Student: The target is a bacterial methylated-DNA-[protein]-cysteine S-methyltransferase DNA binding domain-containing protein: MSFSSAVIDIVRSIPRGSVASYGQIAIMAGNPRGARGVVWILRSSSRKYDLPWHRVLRVDGCIALRSGDGREEQISLLEAEGVPAPAGRVDMLTYRWNPRKMQNS

The starting nanobody, numbered sequentially, is: QVQLQESGGGLVQAGGSLRLSCAASGYVSSILYMGWYRQAPGKEREFVAAIYSSGATDYADSVKGRFTISRDNAKNTVYLQMNSLKPEDTAVYYCAALLIGPTNGNYWGQGTQVTVSS

Modelled complex:
Amino acid sequence: MSFSSAVIDIVRSIPRGSVASYGQIAIMAGNPRGARGVVWILRSSSRKYDLPWHRVLRVDGCIALRSGDGREEQISLLEAEGVPAPAGRVDMLTYRWNPRKMQNS
Amino acid sequence: QVQLQESGGGLVQAGGSLRLSCAASGYVSSILYMGWYRQAPGKEREFVAAIYSSGATDYADSVKGRFTISRDNAKNTVYLQMNSLKPEDTAVYYCAALLIGPTNGNYWGQGTQVTVSS
């Protein structure tokens, strides 16, 4: 399985109302040093695969996108899912996806 | 309909080994994640180990170096090799899978008992 295919699969699996960091996705995709590659894959493939790119942020909870370049859209999408992003920062202690915590159903 | 079936549980002396298997059957779409969870009497279910479709693995700290997860992609089966077993490892072990695509969702097996005597 390619790194790109793994990243796409993992990002698609982030639950509504949760977020993940670029580094977290890189680790899960089998390349712990691949966070920049995750950024590139999301930029190049999110439209094609209808990915929930808005659920992926920096490890400190800050949105990486600049104003006028998708930042406002990401904030809006997160808040529509019940994830507050005041000033473009998400509380990662509360909202970071924990894949170890599987739900019944 | 997707079904997970665990096998390989049993009674073993401390220091011993067991190998658990979990096979996914039915109409199985892409498996992102397969793993093992355990629940001891009076405790909450806890994470043990998982393997992602990428081959990346994740282990609870309490089992690192003693347990090894592996998979056979052709059979949609994962294995948990449990070495150096301790009485604290006594639990019902559940297989779990996260699927994506037409049968996406979380799936659980019925569990298999592992008992480690001192």

Tutor: All structures and binding effects here are computed predictions, not experimental findings.

Student: How does the S53I, S54I mutant stack up against the starting design?

Tutor: Far behind in predicted binding. In CDR2, Ser53 rests against target Met1, while Ser54 hydrogen-bonds to the target's Met28 backbone and touches Ala29. The mutant has no reliable placement. Isoleucine adds bulk and lacks a hydroxyl, but either substitution could be responsible.

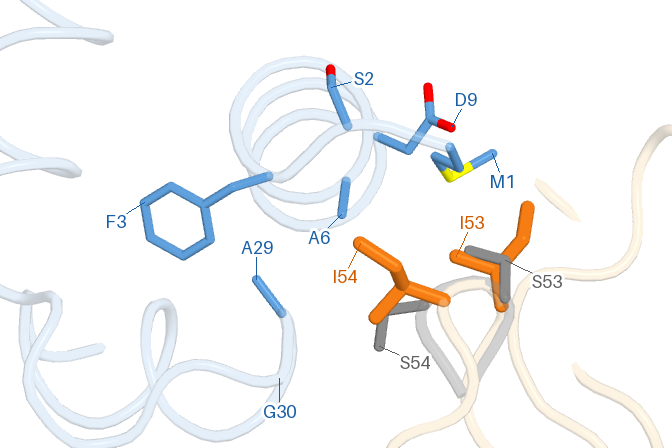
S53I and S54I near target Met1, Ala6 and Ala29, with old side chains gray, new ones orange and target residues blue. Dashes in these pictures mark polar contacts in a single prediction; only those that persist from model to model count as bonds in the text.

Student: Does A56S improve the fit?

Tutor: No, predicted binding worsens. CDR2's Ala56 grazes target Ile27, Met28 and Gly30, and with serine the pose becomes uncertain. A hydroxyl may suit this largely nonpolar patch poorly.

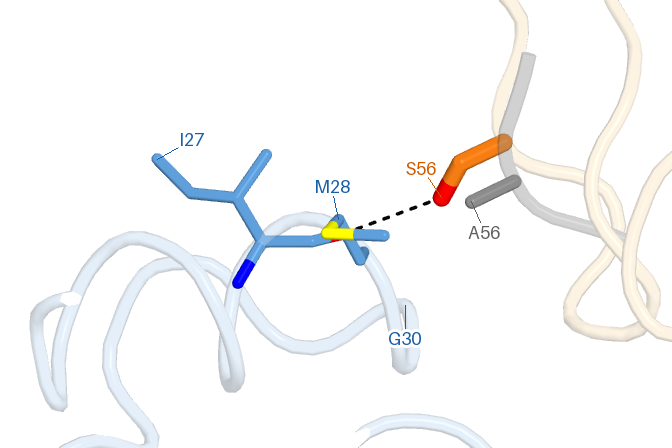
A56S beside target Ile27, Met28 and Gly30.

Student: Would S54N with A97L hurt binding?

Tutor: Yes, it's predicted to hurt badly. Ser54 bonds to the target's Met28 backbone and CDR3's Ala97 brushes target Met102, but the mutant finds no convincing pose. Both replacements are larger, so crowding at either site is possible.

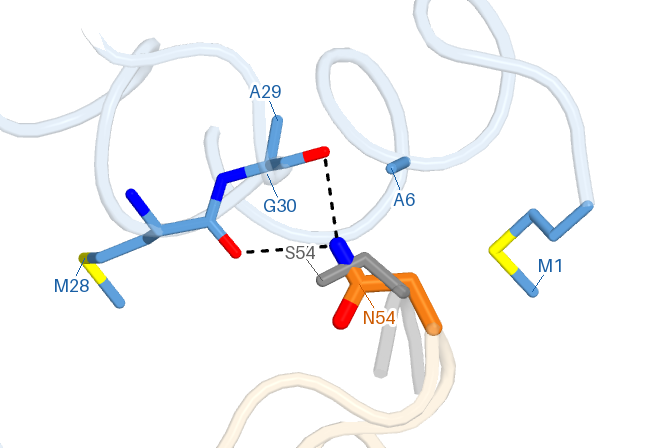
S54N near target Met28, Ala29 and Gly30.

Student: Does Y52H strengthen the binder's hold?

Tutor: No, the modelled hold gets much weaker, with no dependable pose. CDR2's Tyr52 lies against target Met28, and histidine's smaller, more polar ring probably covers that methionine less well.

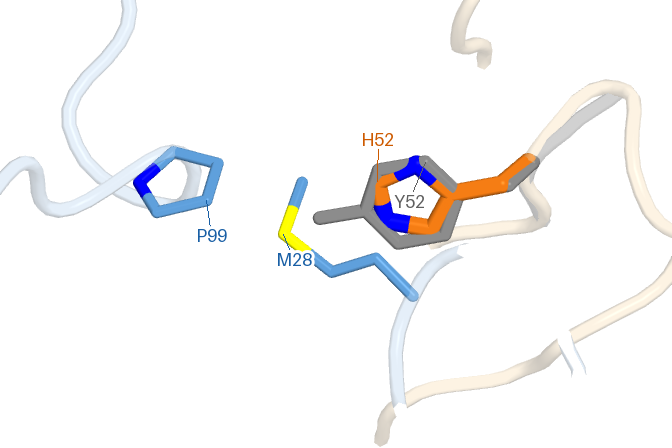
Y52H, overlaid on the earlier pose, with target Met28 and Pro99.

Student: How does D58Q compare?

Tutor: It's predicted to fall far behind, and its placement is unclear. CDR2's Asp58 forms a salt bridge with target Arg100, which neutral glutamine cannot preserve.

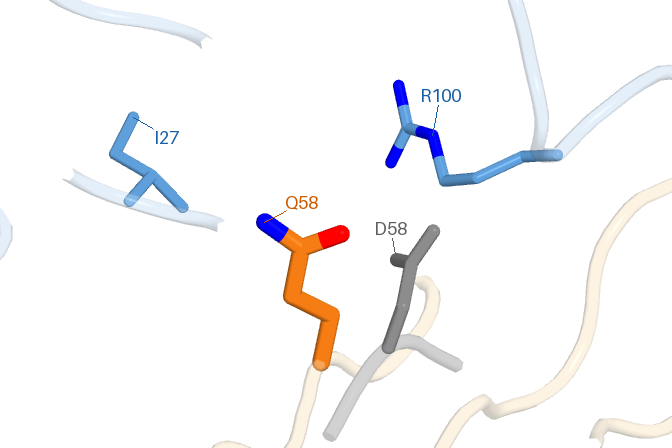
D58Q with target Ile27 and Arg100.

Student: Does S54D improve complementarity?

Tutor: No, predicted binding worsens sharply and the pose is unresolved. This isolates position 54. Serine's hydroxyl can donate a hydrogen bond to the target's Met28 backbone, whereas aspartate is larger, charged and normally only accepts. The site seems to need a small donor.

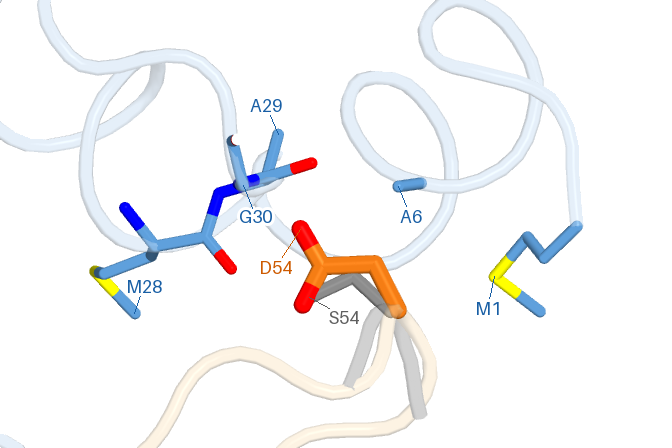
S54D, overlaid on the earlier pose, near target Met28, Ala29 and Gly30.

Student: Would N104E with N106S hurt?

Tutor: No, the pair should actually help, and this mutant becomes the current lead. Both sit in CDR3. Binder position 104 has no stable target contact before or after. Asn106 lies against target Met102 and bonds to the Gln103 backbone, while Ser106 only skims target Met102, Gln103 and Ser105. These contacts don't explain the gain, and neither substitution can be credited alone.

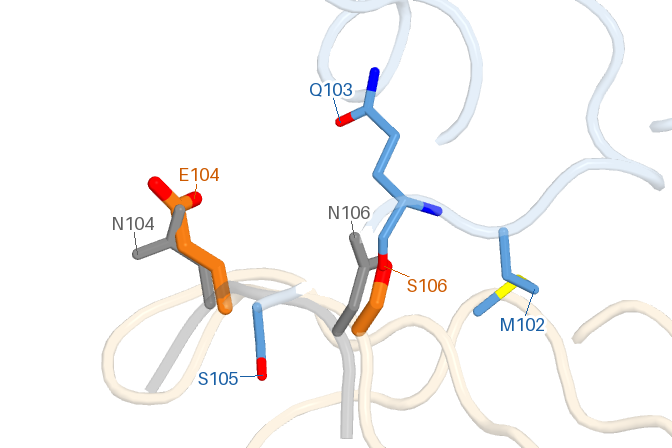
N104E and N106S with target Met102, Gln103 and Ser105.

Student: Does L32R with S54Y strengthen the current lead's hold?

Tutor: No, it's predicted to get much weaker, with no trustworthy pose. CDR1's Leu32 nestles against target Asp9 and Ile10. Arginine puts a charge at that nonpolar contact, and tyrosine puts a large ring where Ser54 meets the target backbone. Either could do the damage.

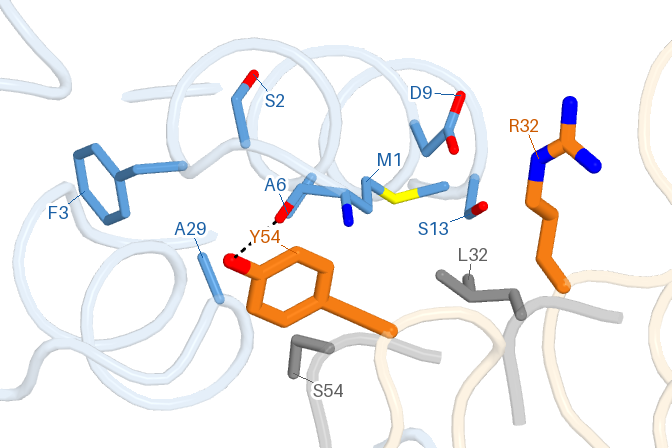
L32R and S54Y near target Met1, Asp9, Ser13 and Ala29.

Student: How does Y33I stack up?

Tutor: Ahead in predicted binding, so it joins the current lead. In CDR1, Tyr33 contacts target Pro99 and Met102, while isoleucine keeps only Met102. A compact hydrophobic side chain may fit that methionine more comfortably than a ring.

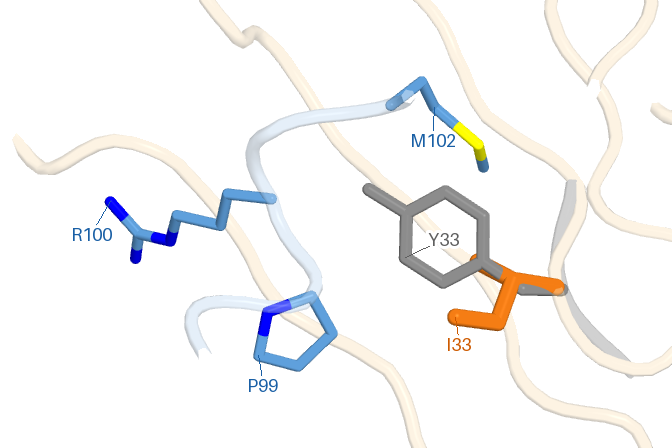
Y33I with target Pro99, Arg100 and Met102.

Student: Does L98N improve the fit?

Tutor: No, predicted binding is essentially unchanged, so Leu98 stays. Both residues sit against target Met102 from CDR3. Binder Ala96 also gains contact with Met102, and Ser106 with target Gln103. A neutral polar group of similar size seems acceptable here.

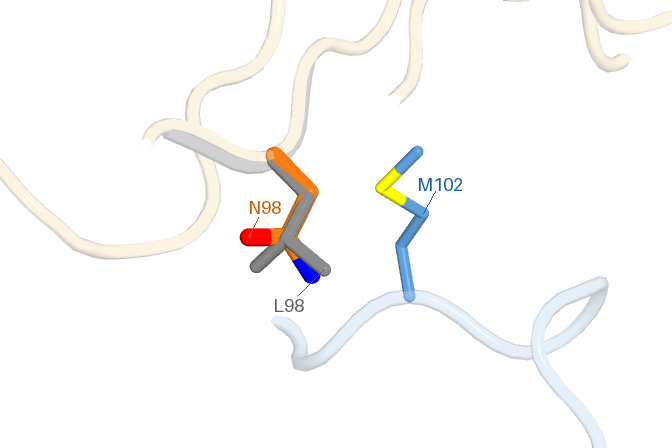
L98N beside target Met102.

Student: Would L98D hurt?

Tutor: Yes, it's expected to hurt greatly, and a well-defined pose no longer replaces the leucine's contact with target Met102. Aspartate is shaped much like the tolerated asparagine, so the likely problem is burying a charge against methionine.

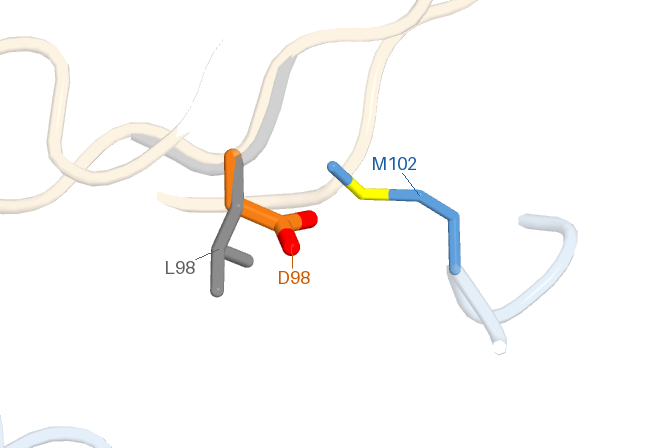
L98D, overlaid on the earlier pose, beside target Met102.

Student: Does I33L with S53R strengthen the hold?

Tutor: No, predicted binding gets much weaker. Leu33 still touches target Met102, and binder Ala96 joins it. Arg53 trades serine's contact with target Met1 for a salt bridge to Asp9, while binder Leu32 loses its contact with Asp9. The new bridge may displace useful packing, though I33L could also contribute.

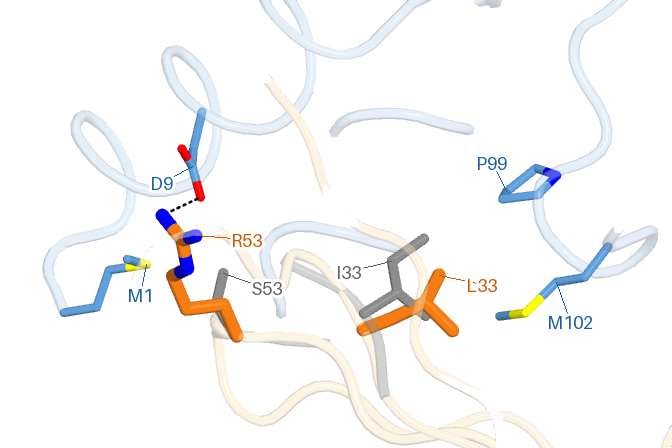
I33L and S53R with target Met1, Asp9, Pro99 and Met102.

Student: How does G105V compare with the current lead?

Tutor: It's predicted to come out ahead, and is carried forward. Neither glycine nor valine holds a lasting target contact, but their CDR3 neighbors gain some. Binder Gly101 makes a backbone hydrogen bond to target Ser13, Glu104 settles against target Pro15, and Ser106 makes a backbone bond to target Ser105. Valine plausibly restricts the loop to a useful shape.

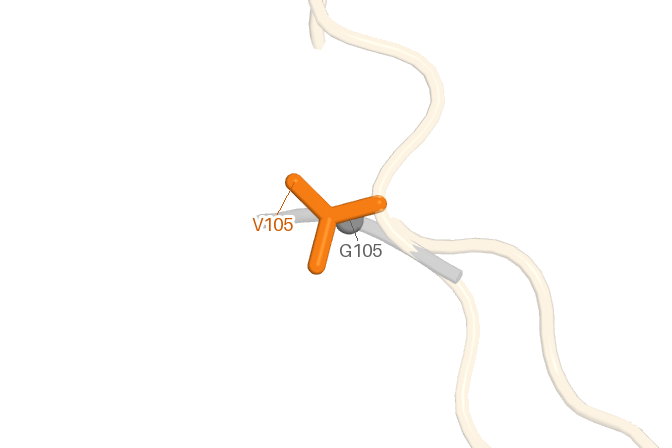
G105V, with no target residue close enough to draw.

Student: Does P102D improve complementarity?

Tutor: No, modelled binding worsens greatly. CDR3's Pro102 lightly touches target Arg12, Pro15 and Arg16, but aspartate only grazes Ser13 and pairs with neither arginine. Binder Thr103 takes over target Pro15 from Glu104, which shifts to target Gln103. Binder Tyr37 and Leu98 lose their packing against target Arg100 and Met102, respectively. Proline's rigidity probably organizes the loop.

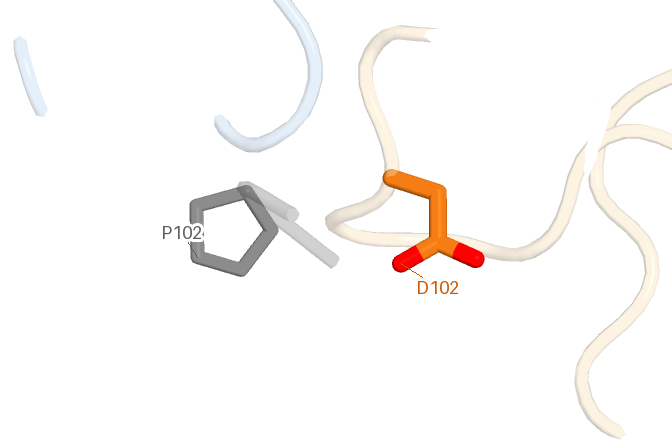
P102D, with the old binder overlaid on the new pose and no target residue close enough to draw.

Student: Would D58E hurt?

Tutor: Yes, it's predicted to hurt a lot. Glutamate keeps the salt bridge and also lies along target Arg100, and binder Ile33 gains target Pro99. However, binder Tyr59 loses its backbone hydrogen bond to Arg100. The extra methylene may reposition that arginine. Since the equally long glutamine also fares badly, length appears to matter, and charge alone is not enough.

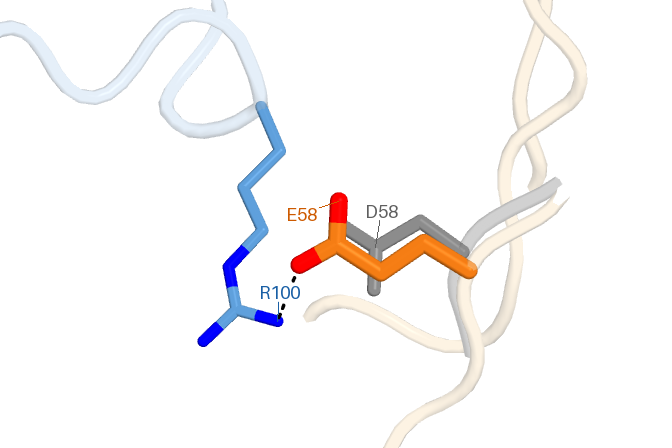
D58E beside target Arg100.

Student: Does Y59I strengthen the hold?

Tutor: No, predicted binding stays roughly level, so Tyr59 remains. Its backbone bond from CDR2 to target Arg100 gives way to a glancing contact, and binder Ser106 loses its backbone bond to target Ser105. Those bonds seem dispensable here, so losing Tyr59's cannot fully explain D58E.

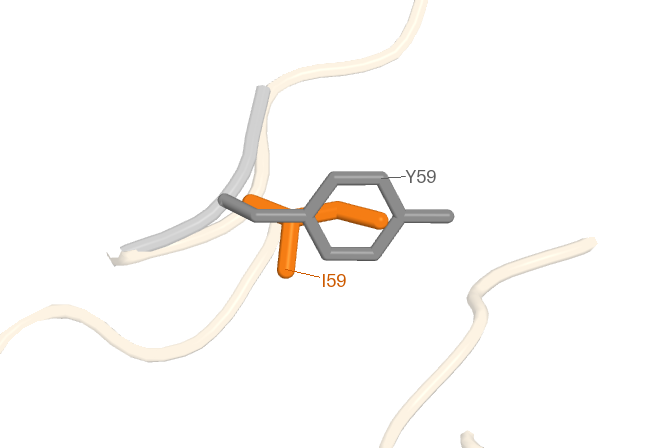
Y59I, with no target residue close enough to draw.

Student: Which design is best overall?

Tutor: The one carrying Y33I, N104E, G105V and N106S, predicted to bind far better than the start, with a confidently modelled interface: QVQLQESGGGLVQAGGSLRLSCAASGYVSSILIMGWYRQAPGKEREFVAAIYSSGATDYADSVKGRFTISRDNAKNTVYLQMNSLKPEDTAVYYCAALLIGPTEVSYWGQGTQVTVSS

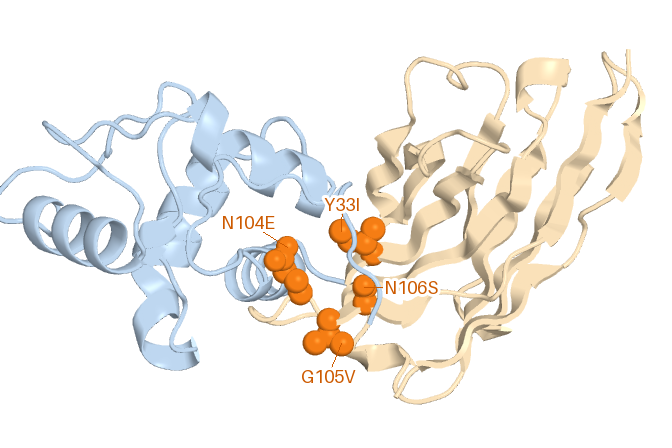
The final complex, with the target pale blue, the binder pale orange and side chains that differ from the start as orange spheres.

Student: What does this target want from a binder?

Tutor: The predictions favor a close fit around its Arg100 and Met102. Arg100 pairs with the binder's short, acidic Asp58 and is flanked by framework Tyr37 and Phe47. Met102 suits uncharged neighbors: Ile33, Tyr37, Trp108, and leucine or asparagine at 98.

Around target Met28, they favor aromatic Tyr52, a small hydrogen-bond donor at 54 and small, nonpolar Ala56. Binder Leu32 and Ile100 cover target Asp9, and Ser53 meets Met1, though none is tested alone. In CDR3, they favor Pro102 and Val105, probably for loop shape, along with the Glu104 and Ser106 pair.

They disfavor aspartate at binder positions 54, 98 and 102, histidine at 52, serine at 56 and a longer side chain at 58. Every mutant that enlarges Ser53 or Ser54 also fares badly, though most carry a second substitution.